# Supplementary Note: Sequential Mutations in a Helical Minibinder Against a Nudix Hydrolase Domain

The most distinctive feature of this site is a tryptophan on a target helix, a broad aromatic surface with acidic residues nearby. It belongs to a Nudix hydrolase domain-containing protein from Bacillales, one of a family of enzymes that typically cleave nucleoside diphosphates linked to other groups. The binder is a 92-residue helical minibinder. Nothing here was tested at the bench: the structures and every effect on binding are a model's predictions.

Target sequence: MMIDDMEIHYNQCPESYQYVLVVLYYKDQFVFVKNKKRKWEFTGGKKEDGETILEVAKREAWEEAGAVIENIQVVGYYTLTNHENVIISAAEVLYFEDIPAFSETTEVRLSTTLPSEEELSFTDGIYKSIFSHIKEHGYES

Starting binder sequence: SEEEEEEFEELVRRFRELFEKIRGNVSVRRLFFDIFYNFAVIYRLSDDPADRERAFRIAREAIDALEEGRFEELRELREESEEALEEVLRRR

Predicted structure:
Amino acid sequence: MMIDDMEIHYNQCPESYQYVLVVLYYKDQFVFVKNKKRKWEFTGGKKEDGETILEVAKREAWEEAGAVIENIQVVGYYTLTNHENVIISAAEVLYFEDIPAFSETTEVRLSTTLPSEEELSFTDGIYKSIFSHIKEHGYES
Amino acid sequence: SEEEEEEFEELVRRFRELFEKIRGNVSVRRLFFDIFYNFAVIYRLSDDPADRERAFRIAREAIDALEEGRFEELRELREESEEALEEVLRRR
């Protein structure tokens, strides 16, 4: 009967959301970005007024990883403790551009494995759950 | 060509600088981003000189329009950039 607030709702889209997480995939590897003030994370960020999920995903991937993406899919969502919703999306990187100097990203890493827990910006277990789900389910290419 | 690649990188650099400056204008940011995103996709997906020439012109005009505050022109350019991308994707 207990419901975990950090439970991921796969294959569902909430009526409202505030953030889009973008799990980028390039040739069998996942893309992680190093934040200036934090550690390693998936790309993503806050929705700006009027943006669609696709628009947020495209913008955040380009701003943070220099990534131009295609085949953007909504994987699901999860709800933060402050009751804000985070869309989980996945997309294939077509190619990478240089990251602009004003970006909060200092480095981009490609990996088949999730960074260690000590290396991750977020340690609440949500990344492990997302990573496991996407690896098990796979992308449609 | 090497000259096209250099111009592409310069235009994207200018886009990113201007994009940061317009953080307070969401509707203009969306138009400008869409134009340059489509530009980048067209550049990478098409070797057709006509596709590329059109994409470069749209990108240059978008920068000019933004810097001069001609936001109605940005709306028209966004629509044209969508048409240009659609033509490229249709031939894939």

Both chains are numbered sequentially. The target tryptophan is W62. Around it lie helix residues E55, K58 and R59, an acidic loop (E48 to E51), a second loop (E97 to F102), and strand residues V68, E70, L94 and Y95.

In the starting model, two binder helices covered this surface. On helix 1, F15 and R16 lay against target W62, and R16 also paired with target E97. On helix 2, F33 and Y37 reached W62, while R30 engaged the acidic loop and E55. Each mutant below was compared with the best design so far.

## Y37M + V41T + R44K

This triple mutant, all on binder helix 2, was a far better predicted binder and became the best design so far. Y37 had touched target K58, W62 and V68 and hydrogen-bonded to the backbone of I69. M37 kept only W62 and V68. T41 gained contact with target L94, and K44 held the place of R44 against Y95. Elsewhere, binder F8 now met Y95. Methionine's flexible, nonpolar chain plausibly suits W62 and V68, but the three mutations came together and none can be credited alone.

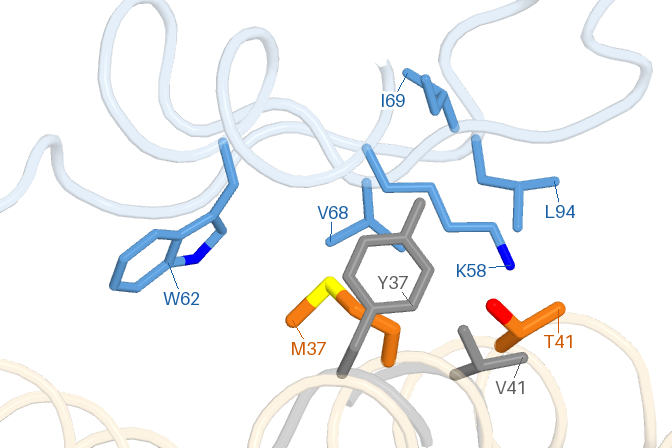
Close-up of Y37M and V41T, with old side chains gray, new ones orange, and target residues K58, W62, V68, I69 and L94 blue. These views use one predicted model apiece and draw its polar contacts as dashes; some don't hold up in repeat predictions, and the text doesn't count them.

## R30T

With R30T, on helix 2, the modelled interface deteriorated, and the best design so far was kept. R30 had formed a salt bridge with target E55, hydrogen-bonded to the backbone of G50, and lain against G50 and E51. T30 touched only E55. Neighboring R29 picked up salt bridges with target E48 and E51, yet this did not make up the difference. The likely reason is the loss of a positive charge facing an acidic patch.

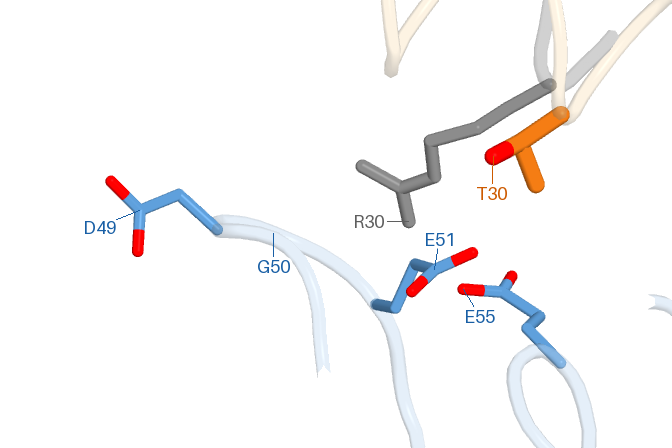
Close-up of R30T beside target residues D49, G50, E51 and E55.

## F19L

F19L, on helix 1, was expected to help greatly, and the mutant became the best design so far. F19 had rested against target W62 and F102; the smaller L19 kept W62 alone. Nearby, binder R23 moved onto F102 and R29 gained salt bridges with target E48 and E51, although F15 lost its contact with W62. One reading is that a smaller nonpolar side chain left its neighbors room to settle.

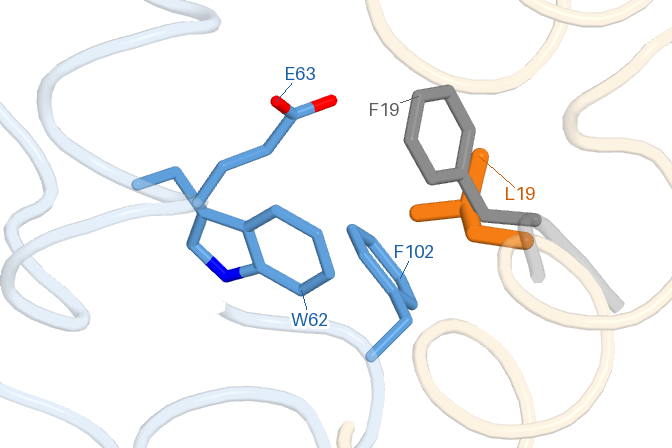
Close-up of F19L beside target residues W62, E63 and F102.

## L19M + E20M + V26R

Combining L19M and E20M on helix 1 with V26R on helix 2 gave a far poorer predicted binder, which was not carried forward. M19 still met target W62, and M20 touched A101 as well as F102, the residue E20 had contacted. R26 stayed at the margin of E48 and D49, as V26 had. Around them, R16 lost P100, R29 lost its salt bridge with E51, and R30 lost contact with G50. The contacts do not show which mutation did the damage.

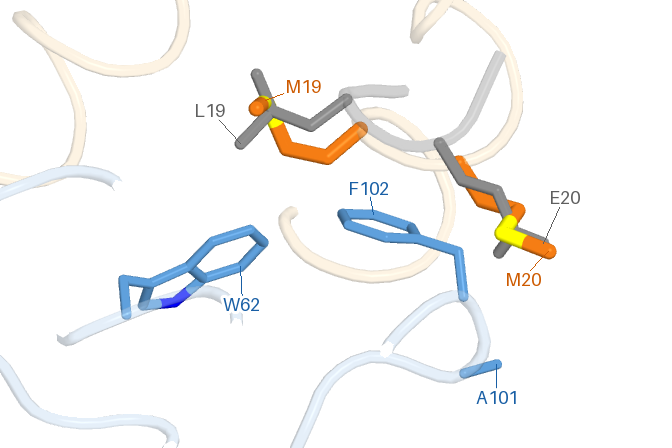
Close-up of L19M and E20M beside target residues W62, A101 and F102.

## E20A

E20A, on helix 1, left the prediction about where it was, so the best design so far did not change. Both E20 and the much smaller A20 lay against target F102. Binder R16 exchanged its contact with P100 for a salt bridge with E97 and a hydrogen bond to the backbone of D98. The carboxylate of E20 therefore seems to have contributed little.

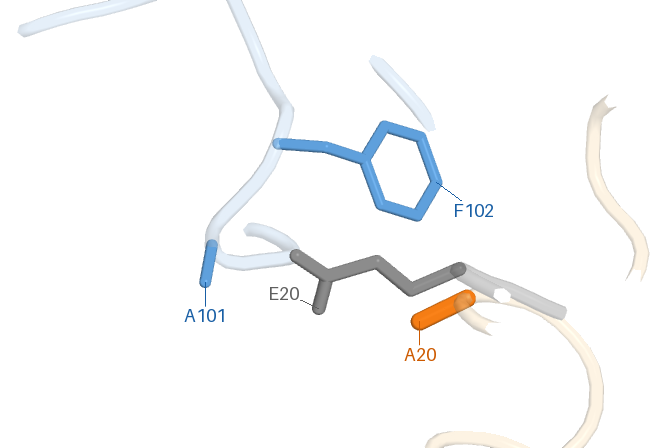
Close-up of E20A beside target residues A101 and F102.

## R16A

Truncating helix 1 with R16A was expected to hurt badly, and the mutant was set aside. R16 had spanned target W62 and P100; A16 still touched W62 but no longer reached P100. Binder R23 also lost F102. Alanine is probably too short, and lacks the positive charge, to serve beside this loop with its acidic residues.

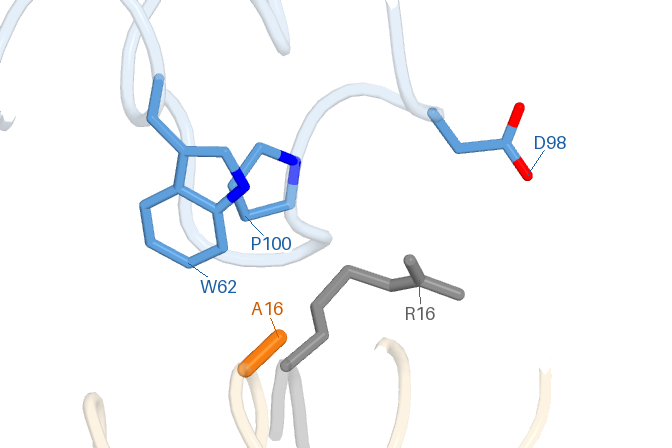
Close-up of R16A beside target residues W62, D98 and P100.

## R23L

R23L, in the loop between the helices, made almost no predicted difference, and the best design so far stayed in place. R23 had lain against target F102, whereas L23 had no steady partner on the target. Binder E20 gained contacts with P100 and A101, while R29 lost its salt bridge with E51 and R30 its hydrogen bond to the backbone of G50. The F102 contact made by R23 appears dispensable.

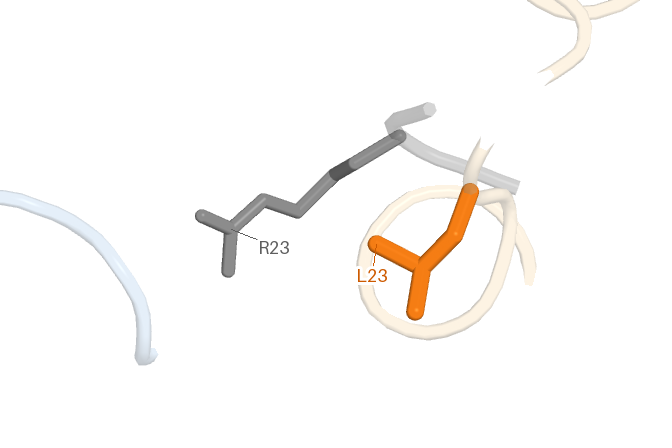
Close-up of R23L, with the old binder laid onto the new pose and no target residue near enough to be drawn.

## R30E

For R30E, on helix 2, the modelled interface deteriorated severely, and the mutation was not kept. R30 had bonded with target E55 and the backbone of G50. E30 instead sat near E48, E51 and E55, three side chains of its own charge. R16 gained a salt bridge with E97, but R29 lost the one with E51. Repulsion between like charges is the simplest explanation.

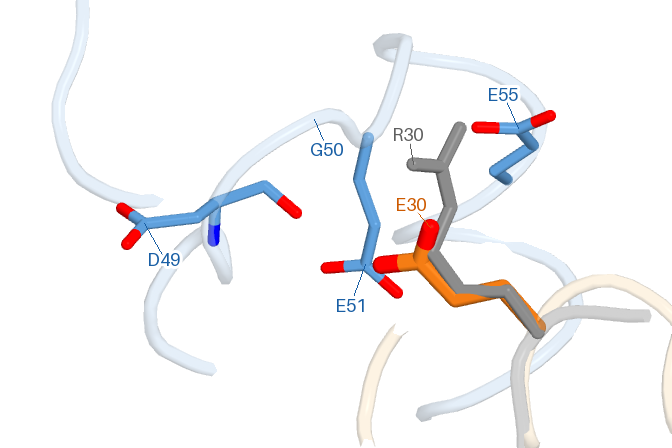
Close-up of R30E beside target residues D49, G50, E51 and E55.

## F8Q

F8Q, on helix 1, was a far poorer predicted binder, so F8 remained in the best design so far. F8 had rested against target Y95; Q8 came only marginally near it. R16 shifted from P100 to D98 without rescuing the prediction. A polar amide probably makes a weaker partner for Y95 than an aromatic ring does.

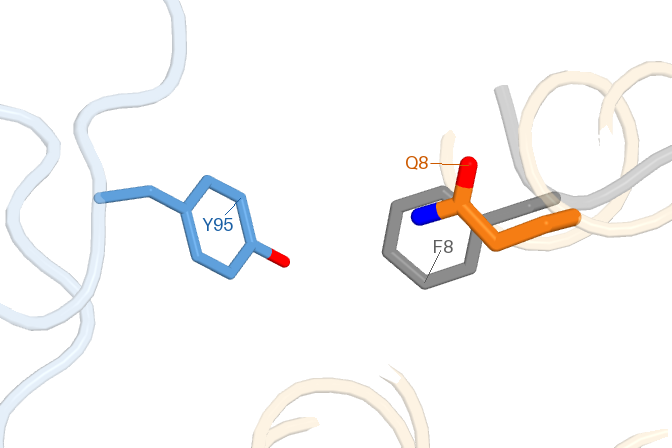
Close-up of F8Q beside target residue Y95.

## R16E

R16E, on helix 1, was expected to hurt severely, and the best design so far was retained. E16 still touched target W62, but lost P100 and sat close to E97, which carries the same charge. F8 lost Y95 and R23 lost F102, while binder A40 and T41 gained backbone hydrogen bonds to Y95. Reversing the charge beside an acidic loop residue likely explains much of the loss.

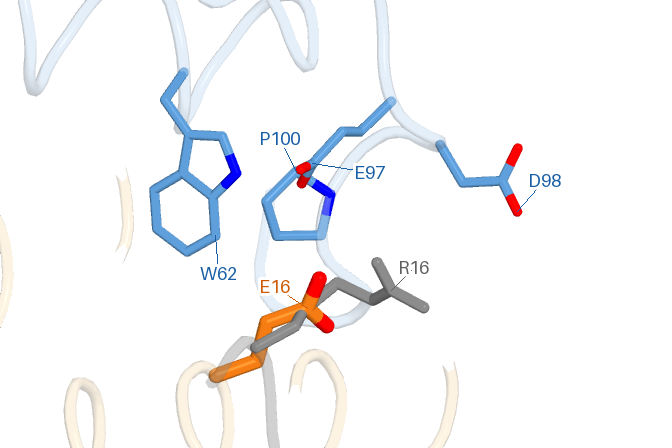
Close-up of R16E beside target residues W62, E97, D98 and P100.

## F36H

With F36H, on helix 2, the modelled interface improved clearly, and this mutant became the best design so far. F36 had lain against target W62. H36 kept that contact and added a hydrogen bond to E97. Binder E20 also gained P100 and A101, although R29 lost its salt bridge with E51. Histidine is both aromatic and polar, which may let it serve W62 and E97 together.

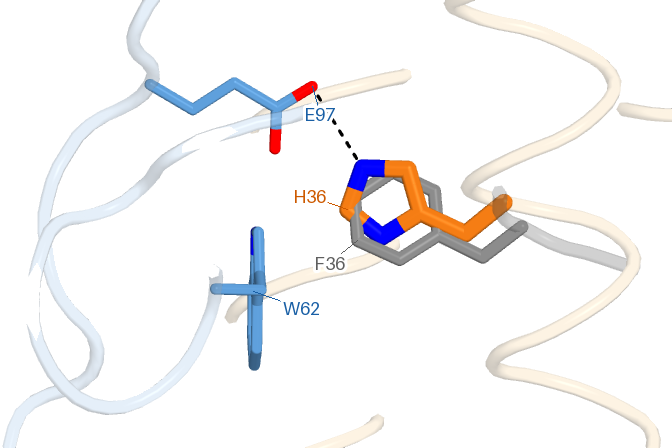
Close-up of F36H beside target residues W62 and E97.

## L45H

L45H, near the Y95 end of the helix 2 contact surface, had little predicted effect, and the best design so far was unchanged. L45 had only brushed target E70 and L94. H45 hydrogen-bonded to E70 and lay against L94. Elsewhere, R30 lost its hydrogen bond to the backbone of D49 and A40 lost contact with V68, which may have offset the gain.

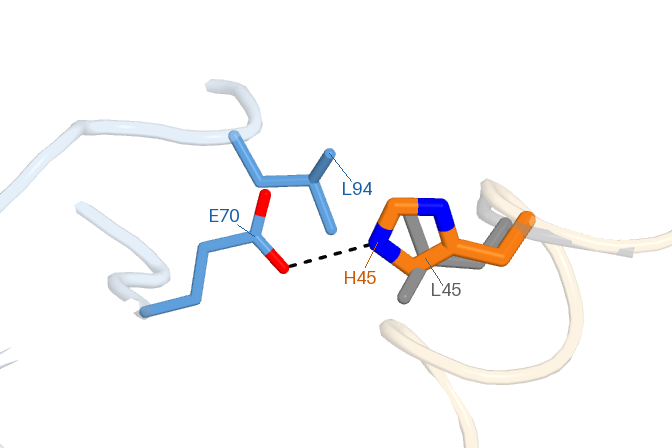
Close-up of L45H beside target residues E70 and L94.

## R16K + R30K + A40M

Joining R16K on helix 1 to R30K and A40M on helix 2 gave a far poorer predicted binder, and none of the three was kept. K16 held target W62 and bonded with E97, but lost P100. K30 kept E55 and the backbone of G50, but lost the backbone of D49 and its contact with E51. M40 exchanged V68 for E97. F8 also came away from Y95. Lysine preserves arginine's charge, so charge alone does not account for the result, and the mutations cannot be separated.

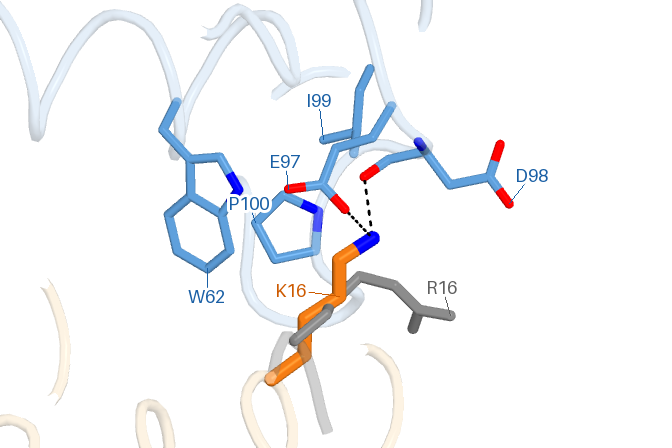
Close-up of R16K beside target residues W62, E97, D98, I99 and P100.

## E20D

E20D, on helix 1, was predicted to bind about as well as its parent, so E20 stayed. E20 had touched target P100, A101 and F102 and hydrogen-bonded to the backbone of A101; the shorter D20 kept only F102. R30 meanwhile moved its salt bridge from E55 to E48. The additional contacts of E20 seem to have carried little weight.

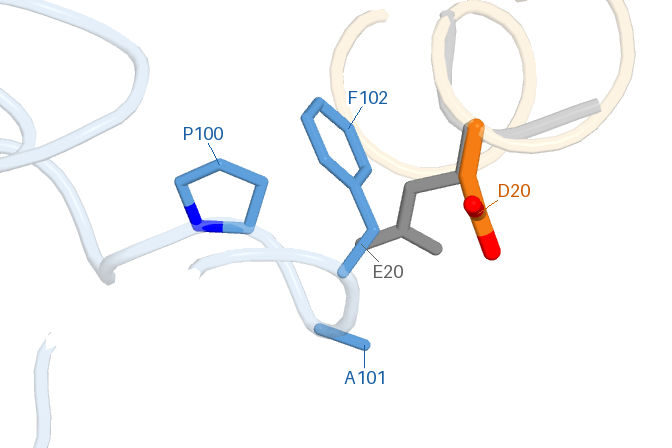
Close-up of E20D beside target residues P100, A101 and F102.

## R23W

R23W, in the loop, brought no real predicted change, and the best design so far was kept. R23 had touched only target F102. W23 covered R59, W62, E63 and F102, a much wider area. Why this larger surface brought no gain is not evident from the contacts.

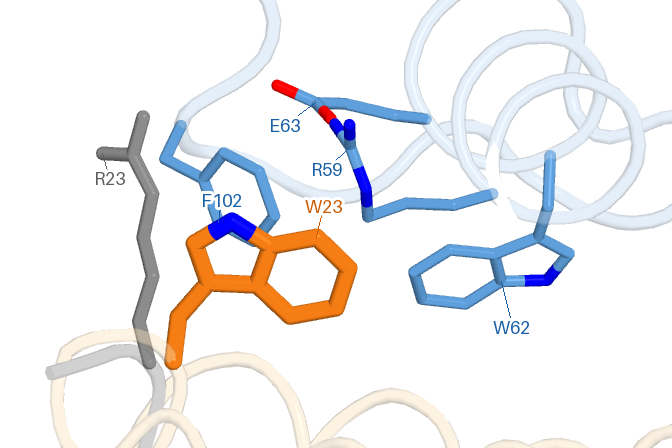
Close-up of R23W beside target residues R59, W62, E63 and F102.

## R30I + F33M + K44L

These three helix 2 mutations together were expected to hurt severely, and the best design so far stood. Before them, R30 bonded with target E55 and the backbones of D49 and G50, F33 covered K58, R59 and W62, and K44 lay against Y95. The model could not place the mutant reliably, so its new contacts are unknown. Losing R30's charge may have contributed, but the mutations cannot be told apart.

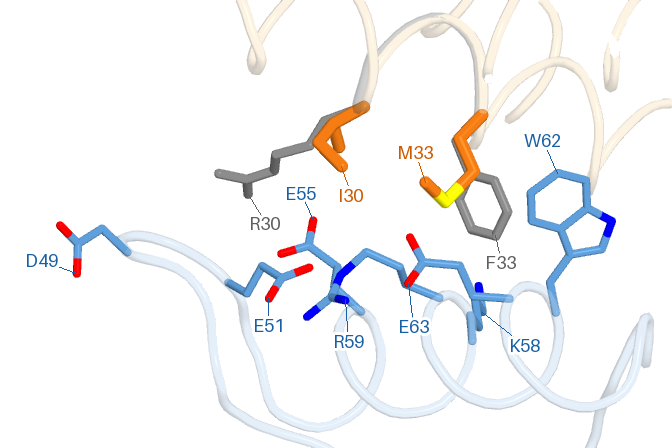
R30I and F33M, laid onto the earlier design's pose, beside target residues D49, E51, E55, K58, R59, W62 and E63.

## N25R + M37I + K44A

Uniting N25R in the loop with M37I and K44A on helix 2 made a far poorer predicted binder, which was not carried forward. N25 had no steady target contact, M37 touched W62 and V68, and K44 touched Y95. Again the model gave no dependable placement, so the contacts cannot explain the loss or assign it to one mutation.

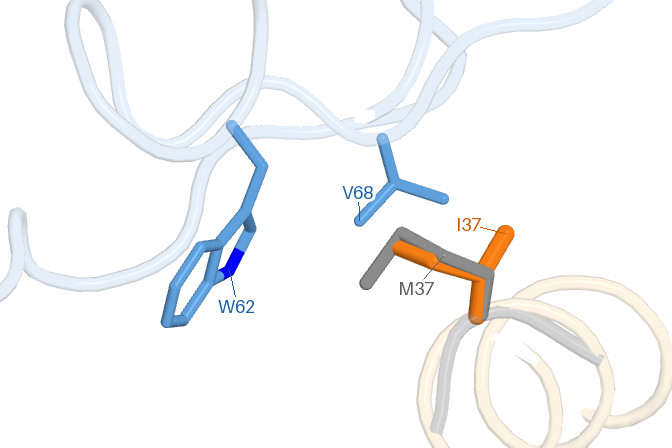
M37I, laid onto the earlier design's pose, beside target residues W62 and V68.

## E20R + R23H + K44R

With E20R on helix 1, R23H in the loop and K44R on helix 2, the modelled interface deteriorated sharply, and the best design so far was retained. R20 kept target F102 but lost P100 and A101, H23 had no steady contact, and R44 added L94 to Y95. R30 lost the backbone of G50 and its contact with E51. That weakening near the acidic loop may matter, but no single mutation can be blamed.

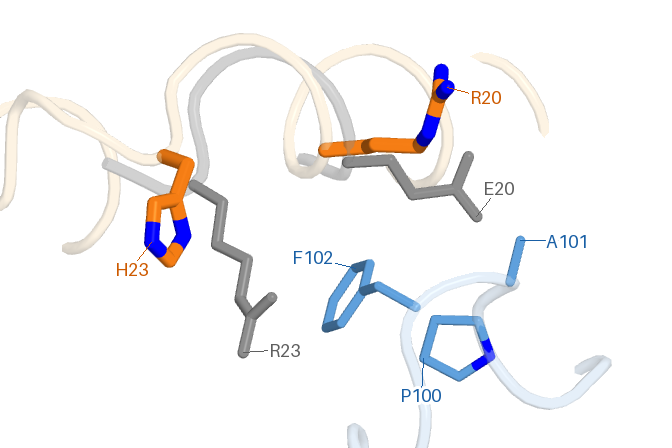
Close-up of E20R and R23H beside target residues P100, A101 and F102.

## The final design

The overall best was the F36H mutant, which also carried F19L, Y37M, V41T and R44K. It was a far better predicted binder than the starting design.

Final binder sequence: SEEEEEEFEELVRRFRELLEKIRGNVSVRRLFFDIHMNFATIYKLSDDPADRERAFRIAREAIDALEEGRFEELRELREESEEALEEVLRRR

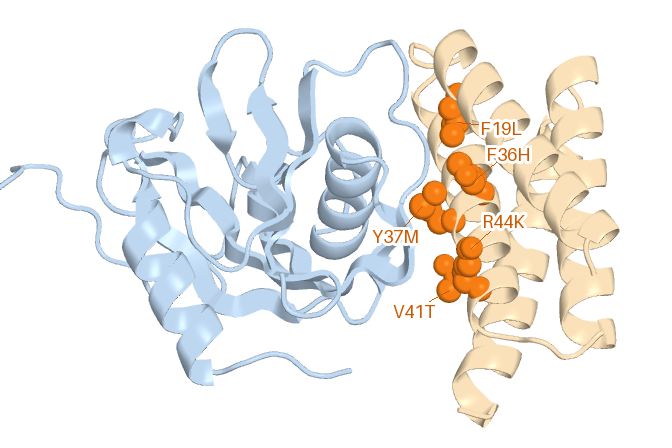
The whole final complex, with the target pale blue, the binder pale orange, and side chains that differ from the start shown as orange spheres.

## What this target wants from a binder

The predictions favor a binder that covers target W62 with nonpolar and aromatic side chains while meeting the surrounding acids with positive charge. At position 19, leucine was favored over phenylalanine; methionine there was tried only within a losing group. At position 36, histidine was favored because it kept W62 and added a hydrogen bond to E97. Methionine at 37 arrived in a favorable group, so its own share is unknown.

Arginine was the favored residue at positions 16 and 30. Alanine or glutamate at 16, and threonine or glutamate at 30, were each predicted to hurt on their own, with glutamate the worse of the two at 30. Lysine at both positions appeared only in a losing combination, so whether it could substitute remains open. Position 8 favored phenylalanine against target Y95, and glutamine there is best avoided.

Other positions looked more tolerant. Alanine or aspartate at 20, leucine or tryptophan at 23, and histidine at 45 changed little, so added contact near F102 or E70 did not by itself promise a gain. The losses at positions 25, 26, 33, 40 and 44 came only in groups and support no firm rule about any one residue. Above all, the predictions advise against placing negative charge at binder positions 16 or 30, where the target is already acidic.